# Side-chain replacements in a minibinder against a SpoIIAA-like protein

The target was a SpoIIAA-like protein from Paracoccaceae, and the binder was a helical miniprotein of 75 residues. None of these designs was made or tested, and all structures and binding outcomes are predictions.

Target sequence: MSCIYTEDKSLPVAEIQVLGRVTEHDMDEILPKLEAFIEKHGTIRIVEVIERFEGFDPTTVLDGVKFDIKHLRNVSHAAVVSDIPWIGFMTRAASTVMPLTVRTFAMSDLEAARAWARAPGA

Starting design: MTVRERVLEAAAAGGPIGALAAFAQADKGDPEESLEERYPEYEDLSEEDKEEMLENMRIAAPMLEQLIEELEEEE

Folding the sequences together gives this model.
Amino acid sequence: MSCIYTEDKSLPVAEIQVLGRVTEHDMDEILPKLEAFIEKHGTIRIVEVIERFEGFDPTTVLDGVKFDIKHLRNVSHAAVVSDIPWIGFMTRAASTVMPLTVRTFAMSDLEAARAWARAPGA
Amino acid sequence: MTVRERVLEAAAAGGPIGALAAFAQADKGDPEESLEERYPEYEDLSEEDKEEMLENMRIAAPMLEQLIEELEEEE
């Protein structure tokens, strides 16, 4: 499994680490857990750490977008952490057109990203 | 809001892969040209990074179009 899902023990913060290819198996494992976490807290924050990206199964796009149609209003903040230049670029471009607060971080700033997600402020 | 608009908004919020698909589908012309015009930062990407981005866009965009068509039939 090349994607790792973890939850903060007390705060509504979930983290997804991508360490290779994003597969249907990864989505099948992660999305139900994320949905349950959303049901528990109502609104959550996400840290997405894309350390290595080795492509994606095309059908994972369908799963992800269907999930987002259902839960767009249940995520208030997202930190996207990566040194891959086009990922940072696309994330910042997308942030100009969406309602949730998104920030990009370099991998060297991973702990700052985690701290921000735990206490994003106003 | 149309089905298309809802799907594109959700895709853009779904991380960088969803964002690629959303931008490709929102601009029916050449998506690279649109990115160059709208986002000056695009020129800071190397040619290799641009090619990687465009290859991923080529893979993701048809999936989003398929979803839009399926949802439009349901409405």

The starting design covered a largely hydrophobic surface. Its helix 1 lay against target Val65, Asp68, Ile69 and Leu72, while Pro16 and Ile17 of helix 2 reached target Ile50, Phe53, Phe56, Trp86 and Ile87. The middle of the binder gathered around target Phe89, and helix 5 ran from target Pro85 and Trp86 to Val65 and Lys66. A script chose the replacements, all in the binder, and applied each set to the best design so far.

Trial 1. Ala12Val, Tyr39Met and Leu67Ala came first. Ala12 in helix 1 had grazed target Ala94, Val97 and Met98, the loop residue Tyr39 had rested on target Phe89 and Ala93, and Leu67 in helix 5 on target Val65 and Lys66. Predicted binding was reduced. Val12 packed more closely and Met39 kept the same partners, but Ala67 hardly reached the target. That loss may have outweighed a new salt bridge between binder Glu70 and target Lys66.

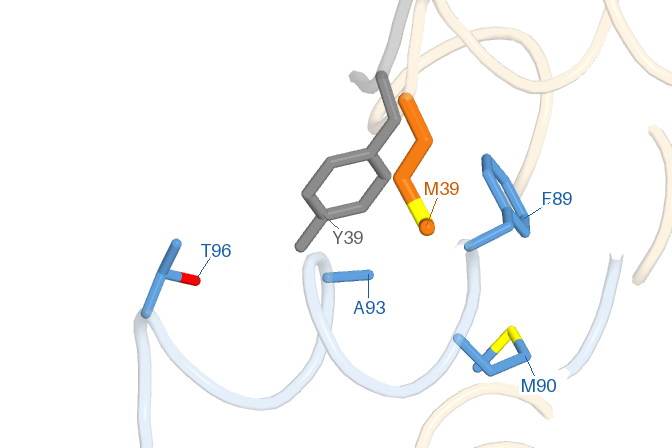
Tyr39Met beside target Phe89, Met90, Ala93 and Thr96, with the old side chain gray, the new one orange and target residues blue. The close-ups each come from a single predicted structure, whose polar contacts are dashed; the text goes by what most predictions agree on, which may be fewer bonds.

Trial 2. Ala10Phe and Ala12Met in helix 1 joined Gln66Asn and Leu71Ile in helix 5. Ala10 had lain against target Asp68 and Ile69, while the others made only glancing contacts. The variant scored below the starting design. Phe10 added target Leu72 and Met12 settled on target Ala94, Val97 and Met98, but binder Glu9 lost target Leu72 and binder Asn56 lost target Trp86. Extra bulk on helix 1 may have shifted the fit.

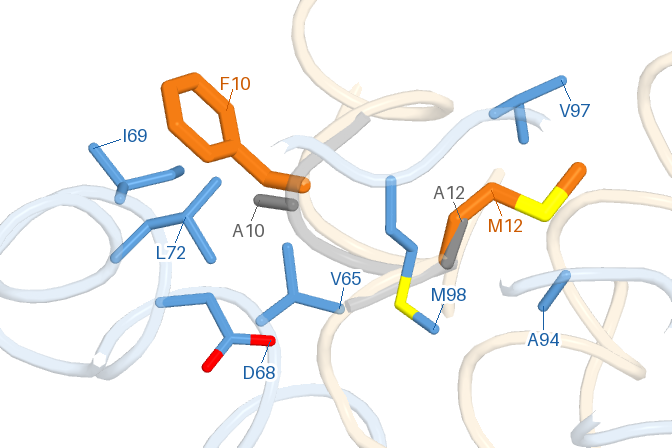
Ala10Phe and Ala12Met with target Asp68, Ile69, Leu72, Ala94, Val97 and Met98.

Trial 3. Glu9Arg, Ala10Ile, Ala11Leu and Leu67Phe changed residues lining the target helix from Val65 to Leu72. Predicted affinity fell, and the starting design stayed. Phe67 gained target Leu62 and Ile69, but Arg9 left target Leu72, and Ile10 met that leucine instead of target Asp68 and Ile69. Helix 1 again seemed to accommodate larger residues poorly.

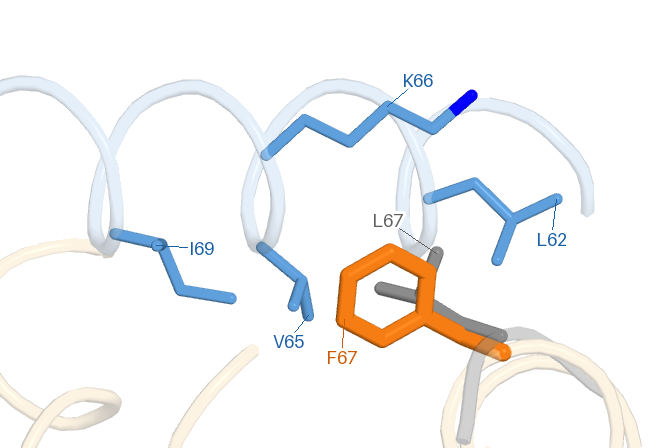
Leu67Phe with target Leu62, Val65, Lys66 and Ile69.

Trial 4. The replacements were Gly14Arg, Ile17Glu and Asn56Phe. The Gly14 backbone had hydrogen-bonded to target Asp68, Ile17 had sat among target Phe53, Phe56 and Trp86, and Asn56 had touched the latter two. This design was predicted to bind far worse than the start and could not be placed reliably on the target. Burying a charge among aromatic rings is one plausible cause.

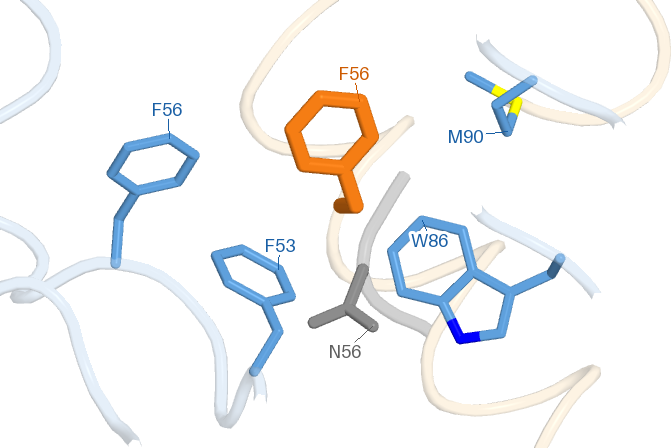
Binder Asn56Phe with target Phe53, Phe56, Trp86 and Met90.

Trial 5. Leu20Ala shortened a helix 2 residue resting on target Trp86 and Met90, and Gln66Arg changed one that brushed target Leu62. Predicted binding improved, making this the best design so far. Ala20 kept target Met90, which binder Ala19 now also reached, whereas Arg66 had no lasting contact. The smaller residue may have let helix 2 settle closer, although neither replacement was tried alone.

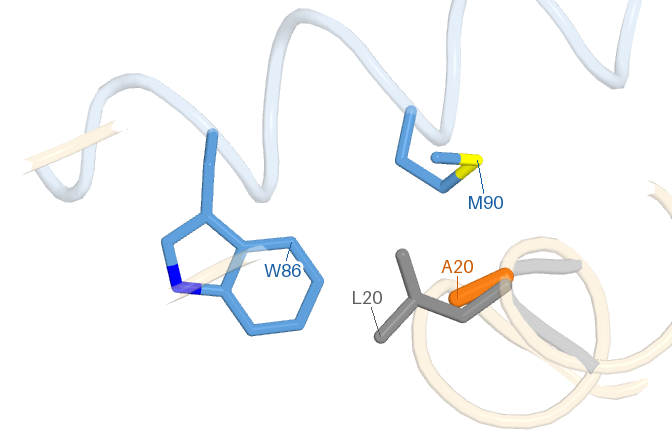
Leu20Ala with target Trp86 and Met90.

Trial 6. Ile17Phe altered the residue among target Phe53, Phe56 and Trp86, and Tyr42Glu a helix 4 residue lying on target Phe89. Predicted affinity fell sharply, and no trustworthy complex emerged. A rigid ring may not have fitted where isoleucine did, and glutamate would be a poor cover for target Phe89.

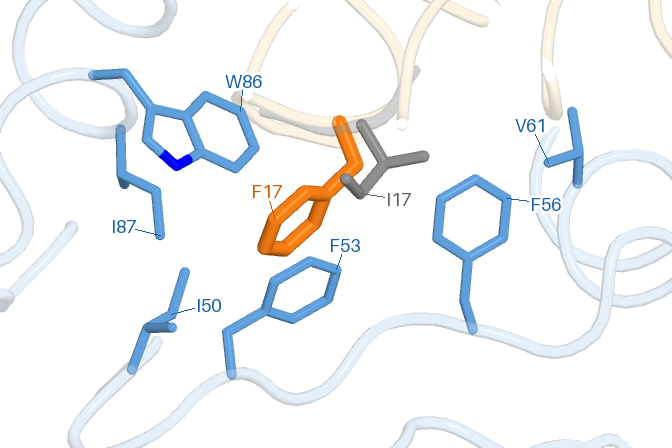
Ile17Phe with target Ile50, Phe53, Phe56 and Trp86.

Trial 7. Glu9Leu, Glu36Arg, Glu55Arg and Met63Val were combined. Glu9 had touched target Leu72 and formed a salt bridge with target Arg73, and Met63 had lain on target Pro58, Val61 and Leu62. The other two had no regular partners. The variant was predicted to bind more tightly, and all four replacements were carried forward. Leu9 met target Leu72 and Pro99, Val63 kept methionine's partners, and neither arginine engaged the target. Leucine probably suited its nonpolar neighbors, but the shift in overall charge could also have mattered.

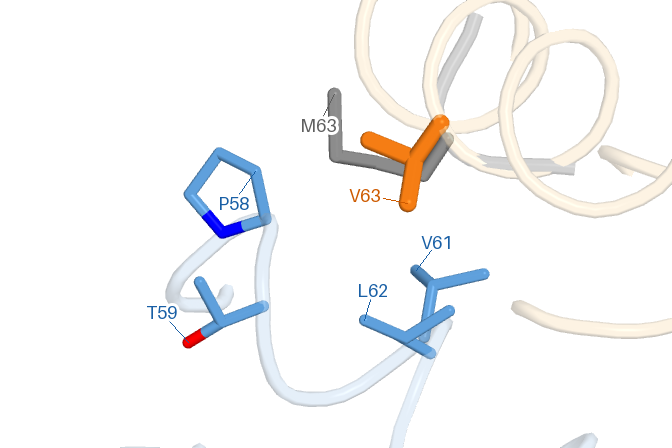
Met63Val with target Pro58, Thr59, Val61 and Leu62.

Trial 8. Gln25Val in helix 2, with Ser34Ala and Glu37Arg in helix 3, changed residues that had no persistent contact with the target. Predicted affinity rose, and this became the best design so far. The new residues also stayed off the interface, so contacts did not explain the gain. Alanine favors helices more than serine does, which might have steadied the fold.

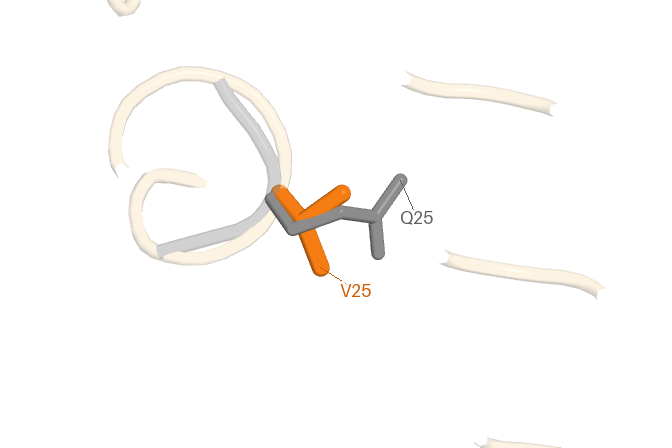
Gln25Val, with no target residue near enough to be drawn.

Trial 9. Next came Ala20Glu, Glu41Leu, Leu45Ile and Leu64Phe. Ala20 had touched target Met90, and Glu41 had lain on target Phe89 while pairing with target Arg92. Leu45 had covered target Pro85, Trp86 and Phe89, and Leu64 target Val65. The variant scored far below the best design so far, and its placement was uncertain. A charge beside target Met90 and the removal of a salt bridge were both likely liabilities.

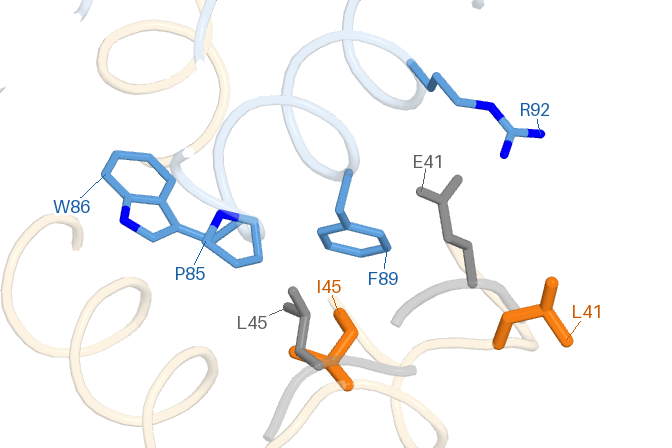
Leu45Ile and Glu41Leu with target Pro85, Trp86, Phe89 and Arg92.

Trial 10. Ala10Arg, Gly14Arg and Pro16Phe lay near the junction of helices 1 and 2. Ala10 had touched target Asp68 and Ile69, Gly14 had bonded to that aspartate, and Pro16 had nestled against target Ile50, Ile87 and Met90. Predicted binding was greatly reduced. Arg14 lay on target Gly64 and Asp68 without the backbone hydrogen bond. Phe16 reached target Phe53 and Trp86, while binder Ile17 lost that tryptophan. The larger side chains probably pushed a close-fitting turn out of position.

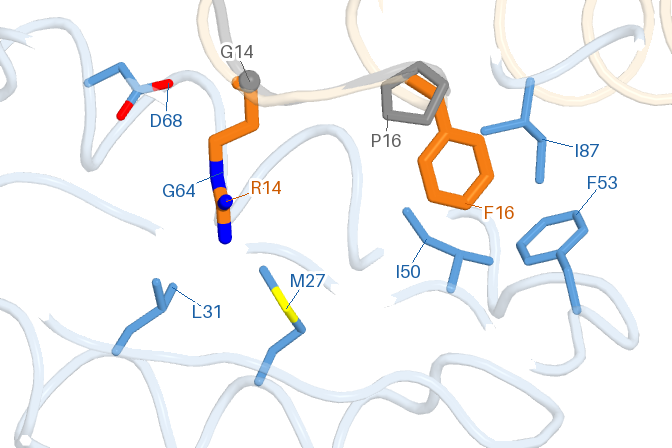
Pro16Phe and Gly14Arg with target Ile50, Phe53, Gly64, Asp68 and Ile87.

Trial 11. Ile17Glu, Phe23Trp, Tyr42Phe and Asn56Met were made together. Ile17 and Asn56 had shared target Phe56 and Trp86, Phe23 had covered target Met90, Ala93 and Ala94, and Tyr42 had touched target Phe89. The design was predicted to bind much more weakly, with no dependable arrangement to inspect. As in trial 4, glutamate at binder position 17 was a suspect, though again it was not isolated.

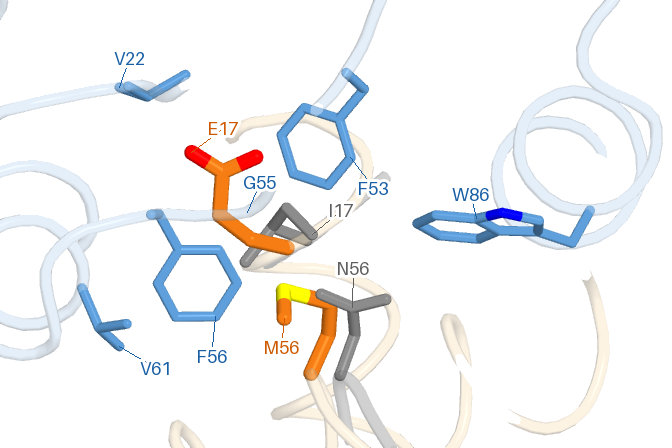
Asn56Met and Ile17Glu with target Phe53, Phe56, Val61 and Trp86.

Trial 12. This set comprised Gly14Tyr, Leu35Met, Glu52His and Met53Phe. Gly14 and Glu52 had hydrogen-bonded to target Asp68 and Trp86, respectively. Leu35 had touched target Phe89, and Met53 had spanned target Trp86, Phe89 and Met90. Predicted affinity fell steeply, and the new contacts could not be assigned. All three variants replacing Gly14 had fared badly, suggesting that the end of helix 1 had little room for a large side chain.

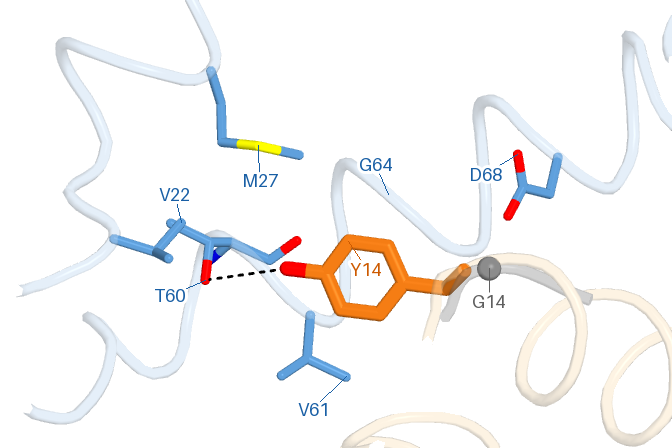
Gly14Tyr with target Val22, Met27, Val61, Gly64 and Asp68.

Trial 13. Leu9Arg and Ala13Leu in helix 1 accompanied Asp49Ala and Ala60Gln in helix 5. Leu9 had rested on target Leu72, Met98 and Pro99, with Ala13 skimming the surface nearby. Asp49 had touched target Pro85, and Ala60 target Phe56. The result scored far below the best design so far. Leu13 and Gln60 gained packing, but Arg9 and Ala49 made only faint contact, and binder Ile17 lost target Trp86. Filling space in one place may have loosened the fit elsewhere.

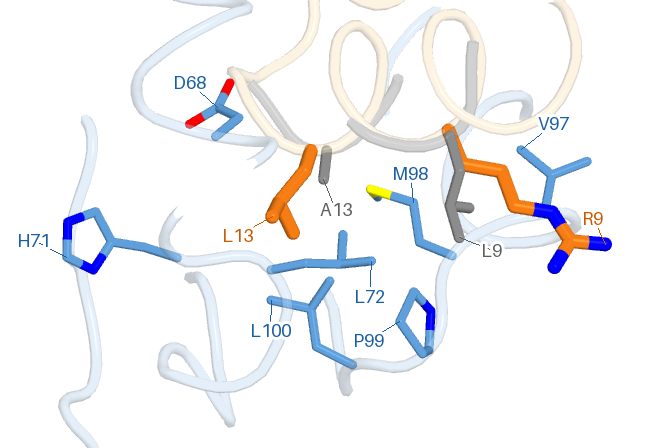
Ala13Leu and Leu9Arg with target Asp68, Leu72, Met98, Pro99 and Leu100.

Trial 14. Ala20Gly removed the methyl group touching target Met90, and Glu52Met changed the helix 5 residue hydrogen-bonded to target Trp86. Predicted binding was strongly reduced. Gly20 scarcely reached its partner, and Met52 lay against the tryptophan without the bond. Either loss could have been responsible, and glycine may also have destabilized helix 2.

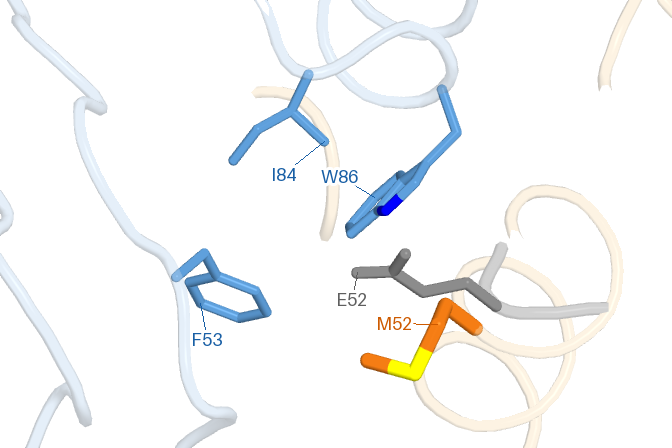
Glu52Met with target Phe53, Ile84 and Trp86.

Trial 15. Ala13Lys, Leu35Phe and Leu45Ile followed. Ala13 had lightly touched target Asp68, Leu72, Met98 and Leu100. Both binder leucines had rested on target Phe89, with Leu45 also on target Pro85 and Trp86. This variant was predicted to bind worse than the best design so far. Lys13 hydrogen-bonded to the backbone of target Leu72 and Phe35 added target Met90, but Ile45 kept only target Phe89, and binder Tyr39 lost target Thr96. The new contacts apparently did not repay the losses.

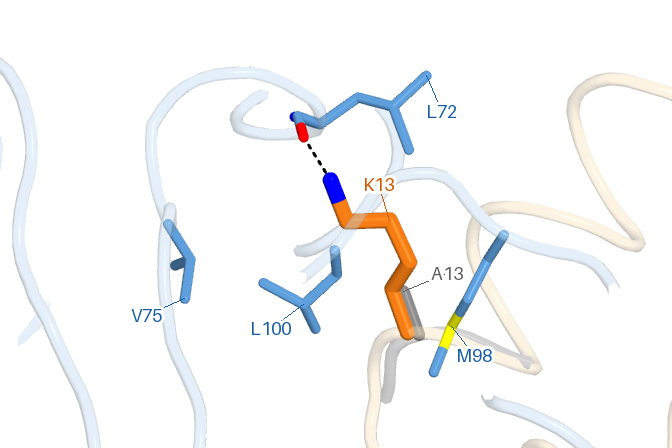
Ala13Lys with target Leu72, Val75, Met98 and Leu100.

Trial 16. Leu35Val shortened a helix 3 residue on target Phe89, while Ala60Met and Leu64Tyr enlarged helix 5 residues on target Phe56 and Val65, respectively. Predicted affinity dropped greatly, leaving the binder's position unresolved. Crowding beneath helix 5 is a reasonable guess, as is thinner coverage of target Phe89.

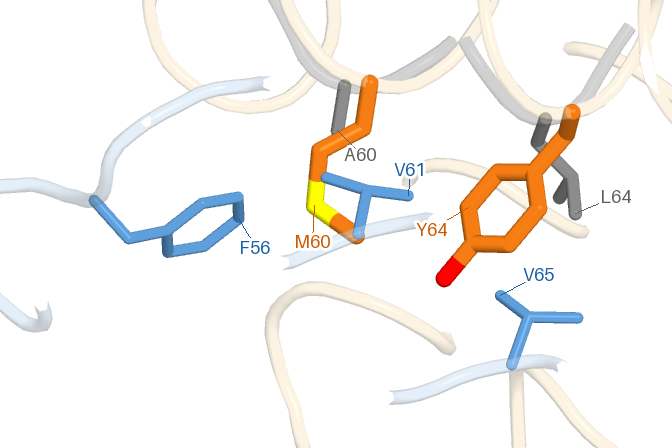
Ala60Met and Leu64Tyr with target Phe56, Val61 and Val65.

The best design overall came from trial 8 and carried Glu9Leu, Leu20Ala, Gln25Val, Ser34Ala, Glu36Arg, Glu37Arg, Glu55Arg, Met63Val and Gln66Arg. It was predicted to bind far better than the start, with a confidently modelled interface.

Final design: MTVRERVLLAAAAGGPIGAAAAFAVADKGDPEEALRRRYPEYEDLSEEDKEEMLRNMRIAAPVLERLIEELEEEE

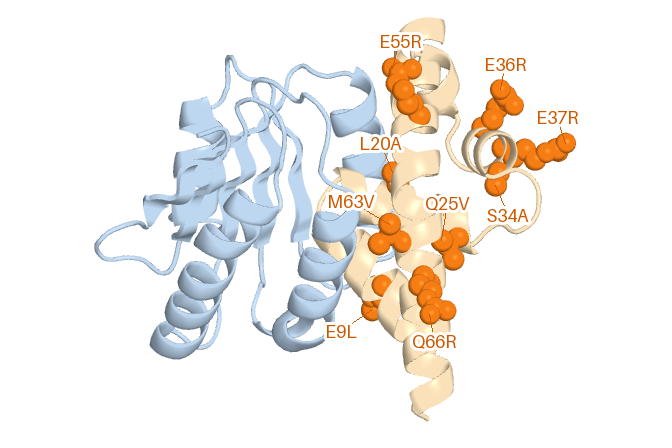
The whole final complex, with the target pale blue, the binder pale orange and side chains that differ from the start shown as orange spheres.

For this target, the predictions favored a compact, nonpolar center on the binder. Gly14 offered its backbone to target Asp68, Pro16 fitted against target Ile50, Ile87 and Met90, and Ile17 sat among target Phe53, Phe56 and Trp86. Small Ala19 and Ala20 and aromatic Phe23 covered target Met90.

Around that center, they favored hydrophobic or aromatic side chains on target Phe89, supplied by binder Leu35, Tyr39, Tyr42, Leu45 and Met53. Aliphatic residues at binder positions 9, 63, 64 and 67 followed the target surface from Pro58 to Leu72. Polar groups had specific partners: binder Glu41 with target Arg92, binder Glu52 with target Trp86, and binder Tyr39 with target Thr96 and the Ala93 backbone.

The predictions disfavored designs with charge at binder positions 17 or 20, glycine at 20, arginine at 9, or added bulk at 10, 12 to 14, 16, 17, 60 or 64. Because replacements always came in groups, these individual preferences remain inferences. Across the trials, preserving the existing close fit generally served better than enlarging side chains to reach more of the target.